Single mutations in a minibinder modelled against a phage tail assembly chaperone

The binder covered a surface of the target formed mainly by β-strands and their connecting loops, where aliphatic and aromatic side chains lay among polar and charged ones. The target was a phage tail assembly chaperone protein, or possibly one domain of it, from an uncultured Caudovirales phage. All structures and changes in binding described here came from calculation, and none was measured.

Target sequence: MKLTIIPIDGAVYEDGLCYLDLVWEGTPVDVHALQWQDIEGWIEYNDVTIPNKDITALPQWADNAMAAWTVANTPVPPSPPTAEENKATASALLTATDWTTIADVADPINSPYLANQAEFITYRNLVRQIAVYPTAGDLVWPVAPSEVWA

Starting binder sequence: PRRVELTATNEASAYQEIRRLAKEQGLSKQEVFALARSVADYFSWDNGGRYRSPSEEREELERFWRELQQ

The predicted pose of the binder on its target:
């Protein structure tokens, strides 16, 4: 793991990804940068007459900067569907199964015919409740039956 | 905070990415300075971590910015 921290910019560069304007606590006012790779690194100072300070452990303020980086780099989960989006999904599921309501499809005089139309009716009734009374959120959708032909 | 993805694995490529990002995202002069400073420090490890004085750093950052404007 290779790490660069530059406090004046609120910058933390880790694993090829930089965030600017991060906020963290505890950085000494005289520090220009911290550079770190795997097990060792150094601290650089704003006064160039002060030699770099070699380090073999990260100071707490560097851990604070890394924590800020980690928070900034945490994906935000997508918003749950709105009621309107759930209604649209339910309407699409009804449209996709409209063919199961055609009398010829389930008529046993035909070969083949849809033998489990009743399961599709039950499924469509559950989906229709969502289409008519939509609510927001991650819903538990009814599972469409497999087609059974005879 | 502004998120900037730099995928380069070496210093020269990282500066090229900064040039591209500055044009594509409309980065300010201060943002370009912050990224270029970060690249110079992040990739300096193999060079013994030599830090430039504030005046030397400023001169190089200003040159980098001026070249971007061309």
């Amino acid at each position: 793991m290779k790490l660069t921290i530059i406090p004046i910019d609120g910058a933390v560069y880790e694993d090829g990804l930089c965030y600017l304007d991060l906020v963290w606590e505890g950085t000494p006012v005289d520090v220009h940068a911290l550079q770190w790779q795997d097990i060792e690194g150094w601290i650089e100072y704003n006064d160039v007459t002060i030699p770099n300070k070699d380090i073999t452990a990260l100071p707490q303020w560097a851990d604070n900067a890394m924590a800020a980086w980690t928070v900034a780099n945490t994906p935000v989960p997508p918003s749950p569907p709105t009621a309107e989006e759930n209604k649209a999904t339910a309407s699409a599921l009804l449209t996709a199964t409209d063919w199961t309501t055609i009398a010829d499809v389930a008529d046993p005089i035909n070969s083949p015919y849809l033998a489990n139309q009743a399961e599709f009716i039950t499924y469509r009734n559950l989906v229709r409740q969502i289409a008519v009374y939509p609510t927001a959120g991650d819903l538990v959708w009814p599972v469409a039956p497999s087609e059974v032909w005879a | 905070p502004r998120r900037v993805e730099l995928t380069a694995t070496n210093e020269a490529s990282a500066y090229q990415e900064i040039r591209r990002l500055a044009k594509e995202q409309g980065l300010s002069k201060q943002e370009v300075f912050a990224l270029a400073r970060s690249v110079a420090d992040y990739f300096s490890w193999d060079n013994g971590g030599r830090y430039r004085s504030p005046s030397e750093e400023r001169e190089e950052l200003e040159r980098f910015w001026r070249e971007l404007q061309q």

The 70-residue binder met the target chiefly through its N-terminal segment and its second helix. Each mutant carried one mutation in the binder and was compared with the parent, meaning the best design at that point.

(1) W45R left predicted binding about the same. In the second helix, the tryptophan had rested against target K2, Q35, W36, Q37, E40, G41 and W42. The arginine found no lasting partner, and binder Y51 lost its contact with target H32. The large ring therefore seemed to contribute little net benefit in the starting design, which remained the parent.

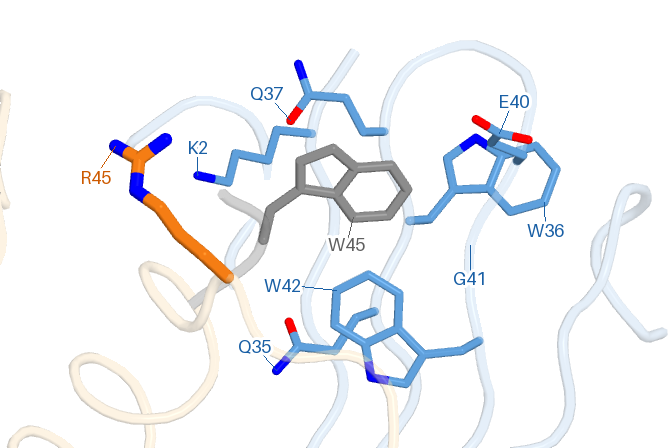
W45R near target K2, Q35, W36, Q37 and W42, with the old side chain in gray, the new one in orange and target residues in blue. In every panel, a dashed line is a polar contact in that particular model; a bond that most other predictions lack is treated as absent in the text.

(2) L35I made no appreciable difference to predicted affinity. The leucine, also in the second helix, had lain against target L20, which the isoleucine only grazed. Looser contact was apparently tolerated with a side chain that remained hydrophobic. The mutation was not kept.

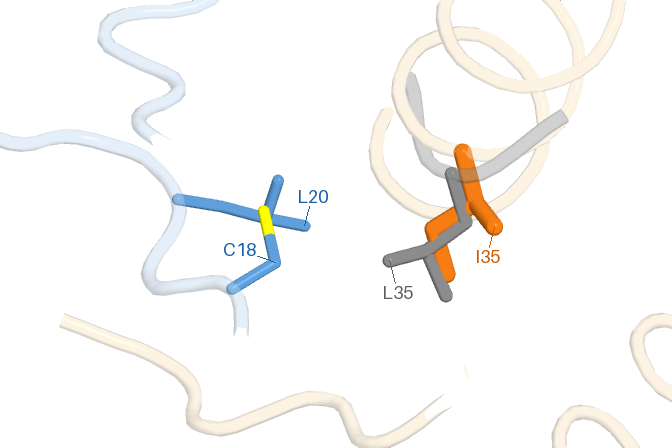
L35I with target C18 and L20.

(3) The calculation neither favored nor disfavored Y42T. The helical tyrosine had covered target K2, L3, T4 and Y13 and formed a backbone hydrogen bond to K2. The much smaller threonine merely brushed target T4 and Q35. The contacts did not explain why this loss cost so little, and the tyrosine was retained.

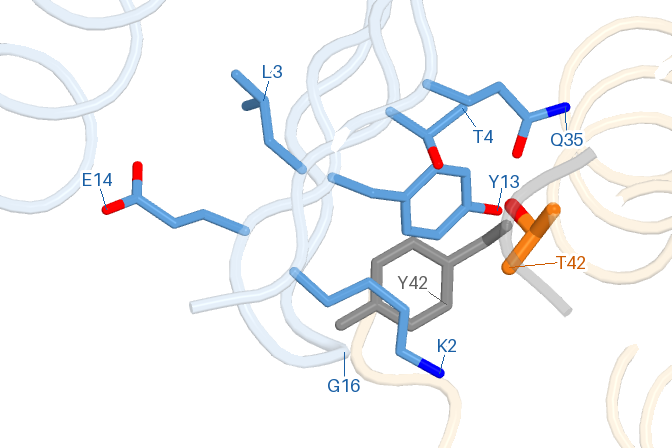
Y42T with target K2, L3, T4, Y13 and Q35.

(4) With A34S, predicted binding was essentially unchanged. Serine preserved the alanine's contacts from the second helix to target D9 and L20 and added a hydrogen bond to D9, while binder W45 gained one to target Q37. A hydroxyl evidently fitted, although its new bond may only have repaid the cost of leaving water. The parent stayed the same.

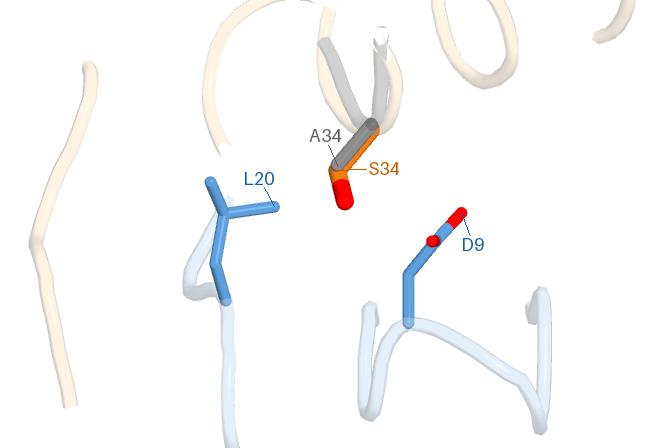
A34S between target D9 and L20.

(5) V4E was expected to reduce affinity. The valine, in the N-terminal loop, had formed a main-chain hydrogen bond with target C18. The mutant could not be placed reliably on the target, so its contacts were unknown. A carboxylate may have been ill suited to the nonpolar surroundings of target C18 and L20, and glutamate favors an extended backbone less than valine does. The mutation was discarded.

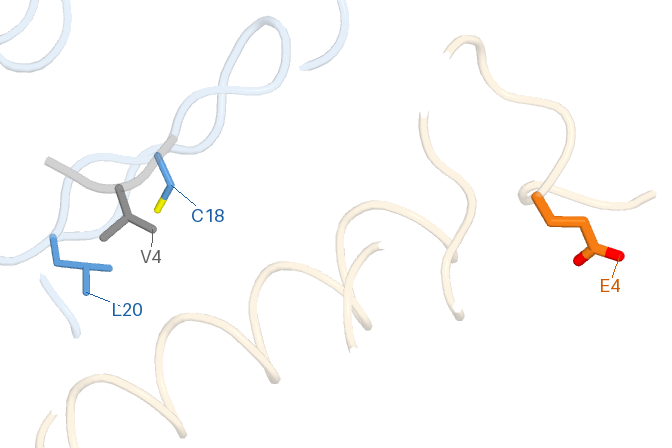
V4E laid onto the pose of the parent, beside target C18 and L20.

(6) S38A was strongly favored by the calculation. The serine, midway along the second helix, had made marginal contact with target T4, I6, A11, Y13 and C18. Alanine touched target I6, Y13 and C18 just as lightly, and binder Y51 parted from target H32, so added contact did not account for the gain. More plausibly, the mutation removed a hydroxyl from a largely hydrophobic patch and stabilized the helix. This mutant became the parent.

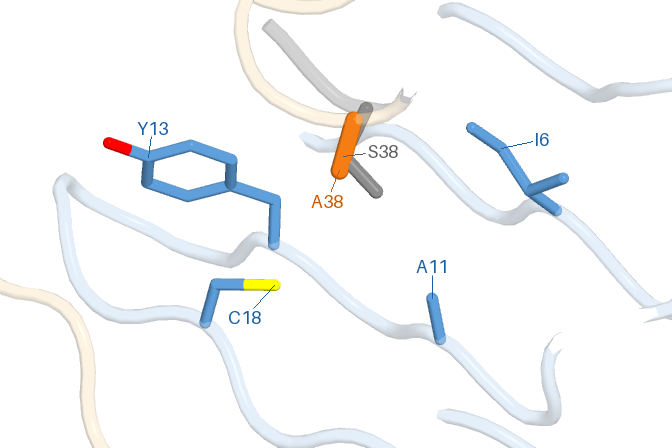
S38A facing target I6, A11, Y13 and C18.

(7) Predicted binding was reduced by S55A. Neither side chain at this position in the third helix had a persistent contact with the target. Elsewhere, binder R3 gained contact with target L17, binder W45 with target Q35, and binder V4 formed a main-chain hydrogen bond with target C18. These additions did not explain the decline, which may have arisen indirectly through the binder's fold. Serine was retained.

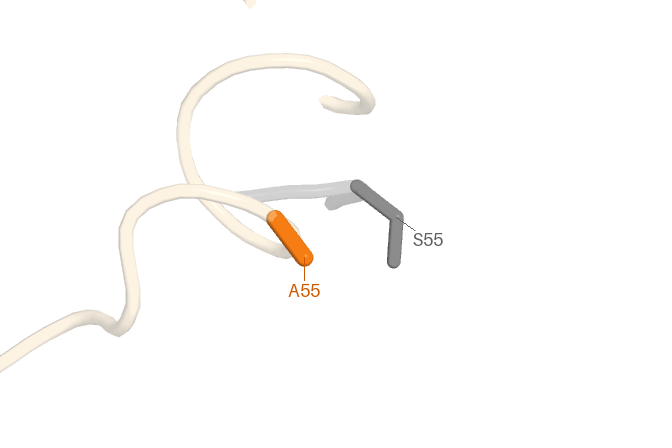
S55A, with no target residue close enough to be drawn.

(8) E31V had little effect on predicted affinity. The glutamate, in the second helix, had sat near the like charge of target D21. Valine removed that pairing and lightly touched target L20, and binder R2 gained a salt bridge with target D21. The apparent repulsion was thus probably a minor burden, and the mutation was not carried forward.

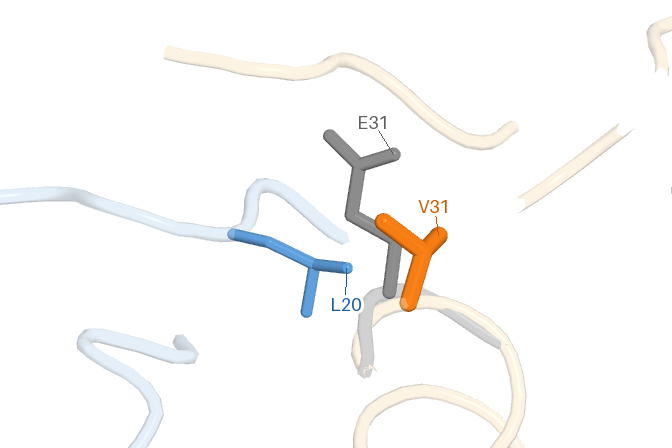
E31V beside target L20.

(9) A34I was expected to reduce affinity sharply. Whereas alanine had nestled against target D9 and L20, the calculation gave no dependable arrangement for the mutant complex. Given that serine had been tolerated, the likely cause was that a bulky, β-branched side chain did not fit between the helix and the target. The parent was kept.

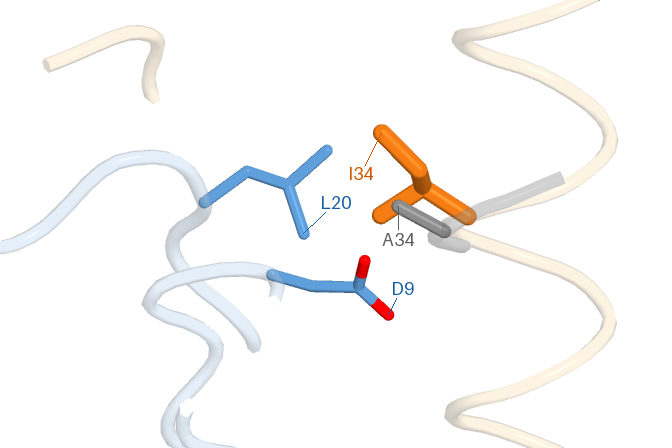
A34I with target D9 and L20.

(10) The calculation strongly disfavored L6Y. In the parent, this leucine of the binder's first strand lay against target Y13 and shared a main-chain hydrogen bond with target C18. Tyrosine contacted both residues but lacked the hydrogen bond. The larger, rigid ring may have pushed the strand away from its backbone partner, and the mutation was dropped.

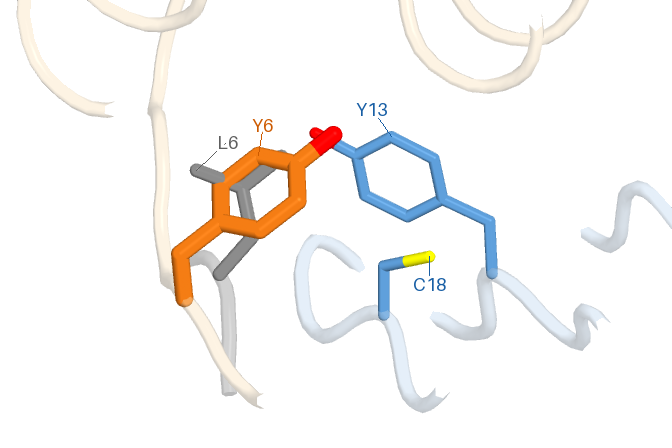
L6Y against target Y13 and C18.

(11) W45M improved predicted binding. In this parent the tryptophan had contacted target Q37 and W42, whereas methionine lay against target K2, Q35, W36 and W42. The neighboring binder D46 also gained a salt bridge with target K2. A flexible, uncharged side chain probably followed this surface better than the rigid indole, while offering nonpolar contact that arginine had not supplied in the starting design. The mutant, now S38A/W45M, became the parent.

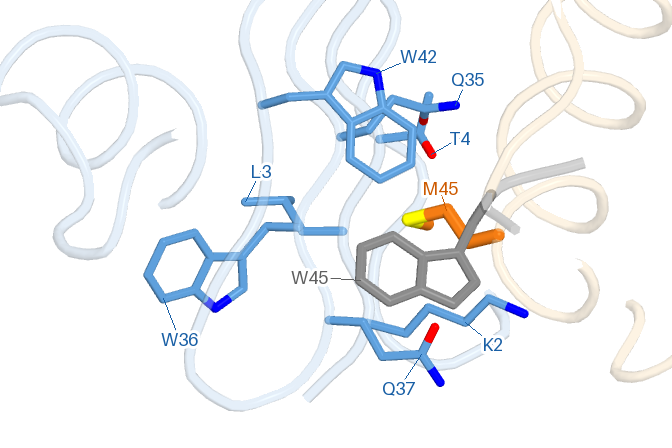
W45M with target K2, Q35, W36, Q37 and W42.

(12) E5K was expected to enhance affinity. The glutamate, in the first strand, had rested on target L17 and Y19, and lysine kept only the contact with Y19. No salt bridge appeared, so the contacts alone did not explain the improvement. Lysine may have suited the aromatic ring or the target's overall negative charge better. The mutation was added to the parent, giving E5K/S38A/W45M.

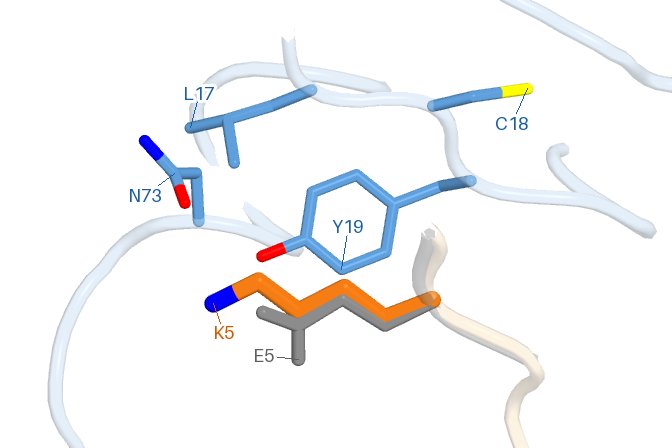
E5K near target L17, C18, Y19 and N73.

(13) Predicted binding fell steeply with Y42R. The tyrosine had covered target K2, L3, T4 and Y13, with hydrogen bonds involving K2 and the backbone of D15 and G16. Arginine retained only the contacts with target K2 and Y13. Although binder M45 gained contact with target Q37, binder R3 lost its hold on target D21 and L22, and binder V4 lost its main-chain bond to target L20. Since threonine had been tolerated earlier, the cause may have been the introduced charge, or a greater reliance on tyrosine in this parent. The mutation was rejected.

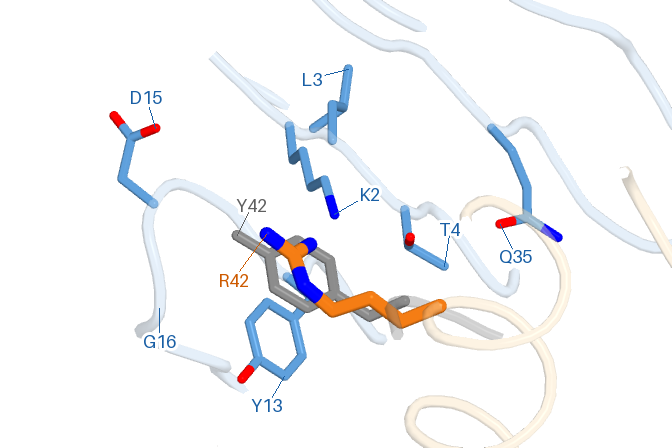
Y42R with target K2, L3, T4, Y13, D15 and G16.

(14) A34V was heavily disfavored by the calculation. Valine still touched target D9 and L20, but binder R37 lost contact with target I6, binder R3 lost its hydrogen bond to the backbone of target D21, and binder E31 was no longer close to D21. Together with the serine and isoleucine mutants, this suggested a tight space in which extra bulk displaced the helix. Alanine was retained.

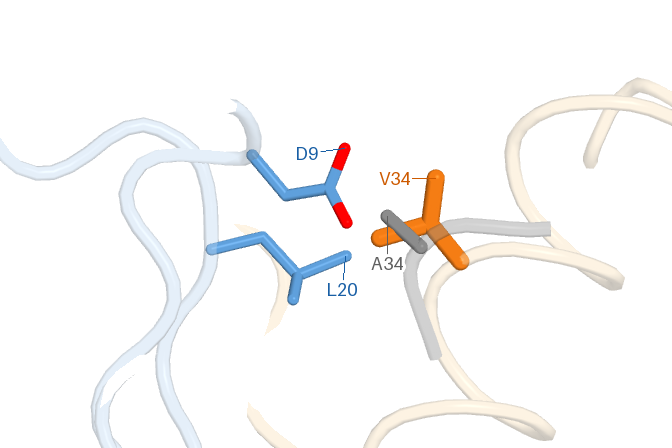
A34V between target D9 and L20.

(15) For E31K, predicted binding remained about level with the parent. Lysine replaced the like-charge pairing with a salt bridge to target D21 and also lay against target L20. As with valine, better-looking local chemistry brought no clear gain, perhaps because water screened the charges at this site. The mutation was not adopted.

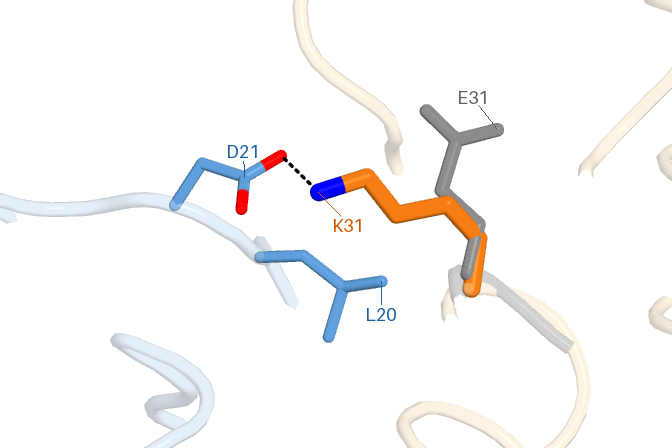
E31K with target L20 and D21.

(16) A large loss of affinity was predicted for Y42D. Aspartate kept the backbone hydrogen bond to target K2 and the contacts with K2 and Y13, and added a salt bridge to K2 and a hydrogen bond to T4. However, it gave up the contact with target L3 and the bonds to target D15 and G16. Binder K5 gained contact with target L17, but binder R3 separated from target D21 and L22, and binder A8 lost its hydrogen bond to target Y13. Either charge at position 42 thus appeared to unsettle the N-terminal segment, and the parent was kept.

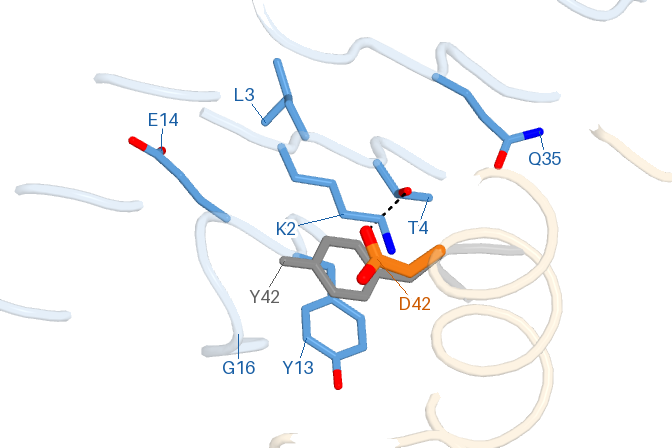
Y42D with target K2, L3, T4, Y13 and G16.

(17) N47A did not noticeably alter predicted binding. Neither asparagine nor alanine at this position in the second helix engaged the target consistently, which probably explained the indifference. The parent was unchanged.

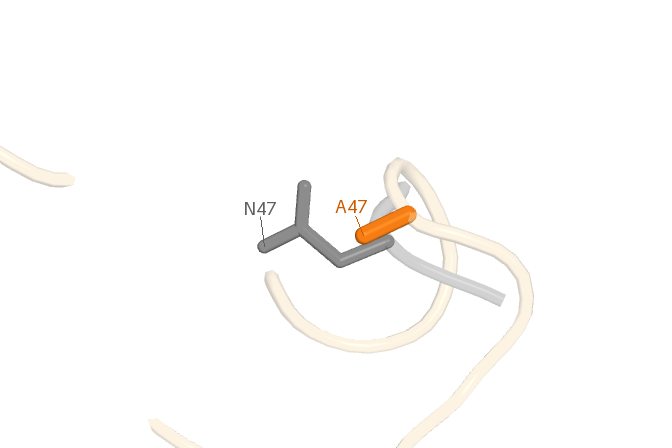
N47A, which had no target residue near enough to be shown.

(18) R3W was roughly neutral in the calculation. The arginine, in the N-terminal loop, had contacted target Y19 and L22 and formed a hydrogen bond to the backbone of target D21. Tryptophan lost that bond and lay against target L22 and A72 instead. New nonpolar contact may have balanced the lost interactions, and the mutation was not kept.

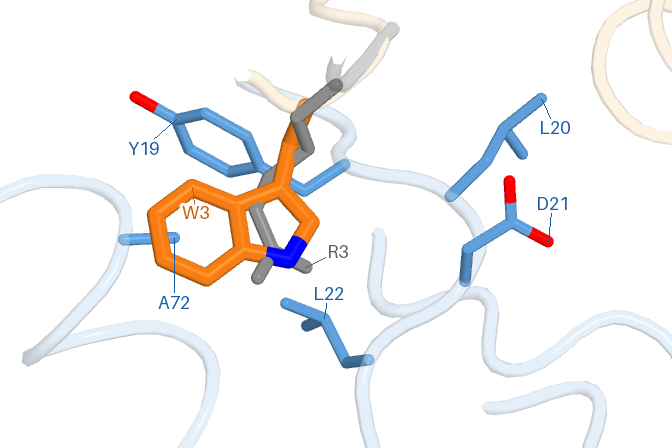
R3W with target Y19, D21, L22 and A72.

The best design overall was E5K/S38A/W45M. Its predicted binding was greatly improved over the start, and its interface was modelled with confidence.

Final binder sequence: PRRVKLTATNEASAYQEIRRLAKEQGLSKQEVFALARAVADYFSMDNGGRYRSPSEEREELERFWRELQQ

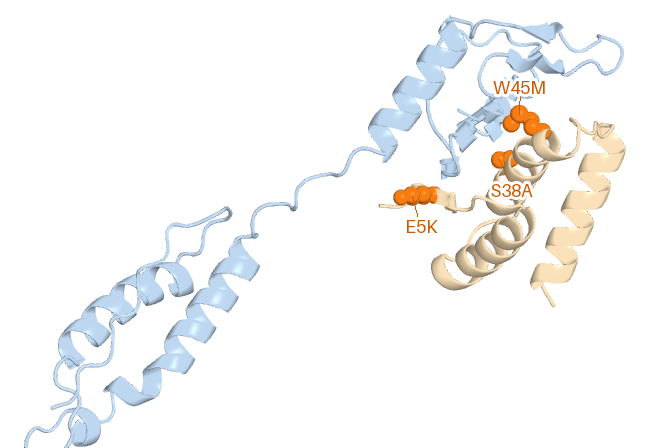
The whole final complex, with the target in pale blue, the binder in pale orange and the side chains that differ from the start as orange spheres.

The predictions favored a binder that paired its N-terminal segment with the target's backbone, through V4 to target L20, L6 to target C18 and A8 to target G16. Valine was preferred to glutamate at position 4, leucine to tyrosine at position 6, and lysine to glutamate at position 5, beside target Y19. Along the second helix, the calculation favored a small residue at position 34 against target D9 and L20, alanine at position 38 facing target I6, Y13 and C18, and a flexible, nonpolar methionine at position 45 near target W36 and W42. Tyrosine at position 42 spanned target K2 to T4 and Y13, although threonine had sufficed in the starting design. Binder R37 and D46 supplied salt bridges to target D9 and K2 but were not varied, while the substitutions at positions 3, 31, 35 and 47 mattered little. On these predictions, the changes most worth avoiding were β-branched bulk at position 34, a large ring at position 6 and either charge at position 42, followed by an acid at position 4 and alanine in place of binder S55.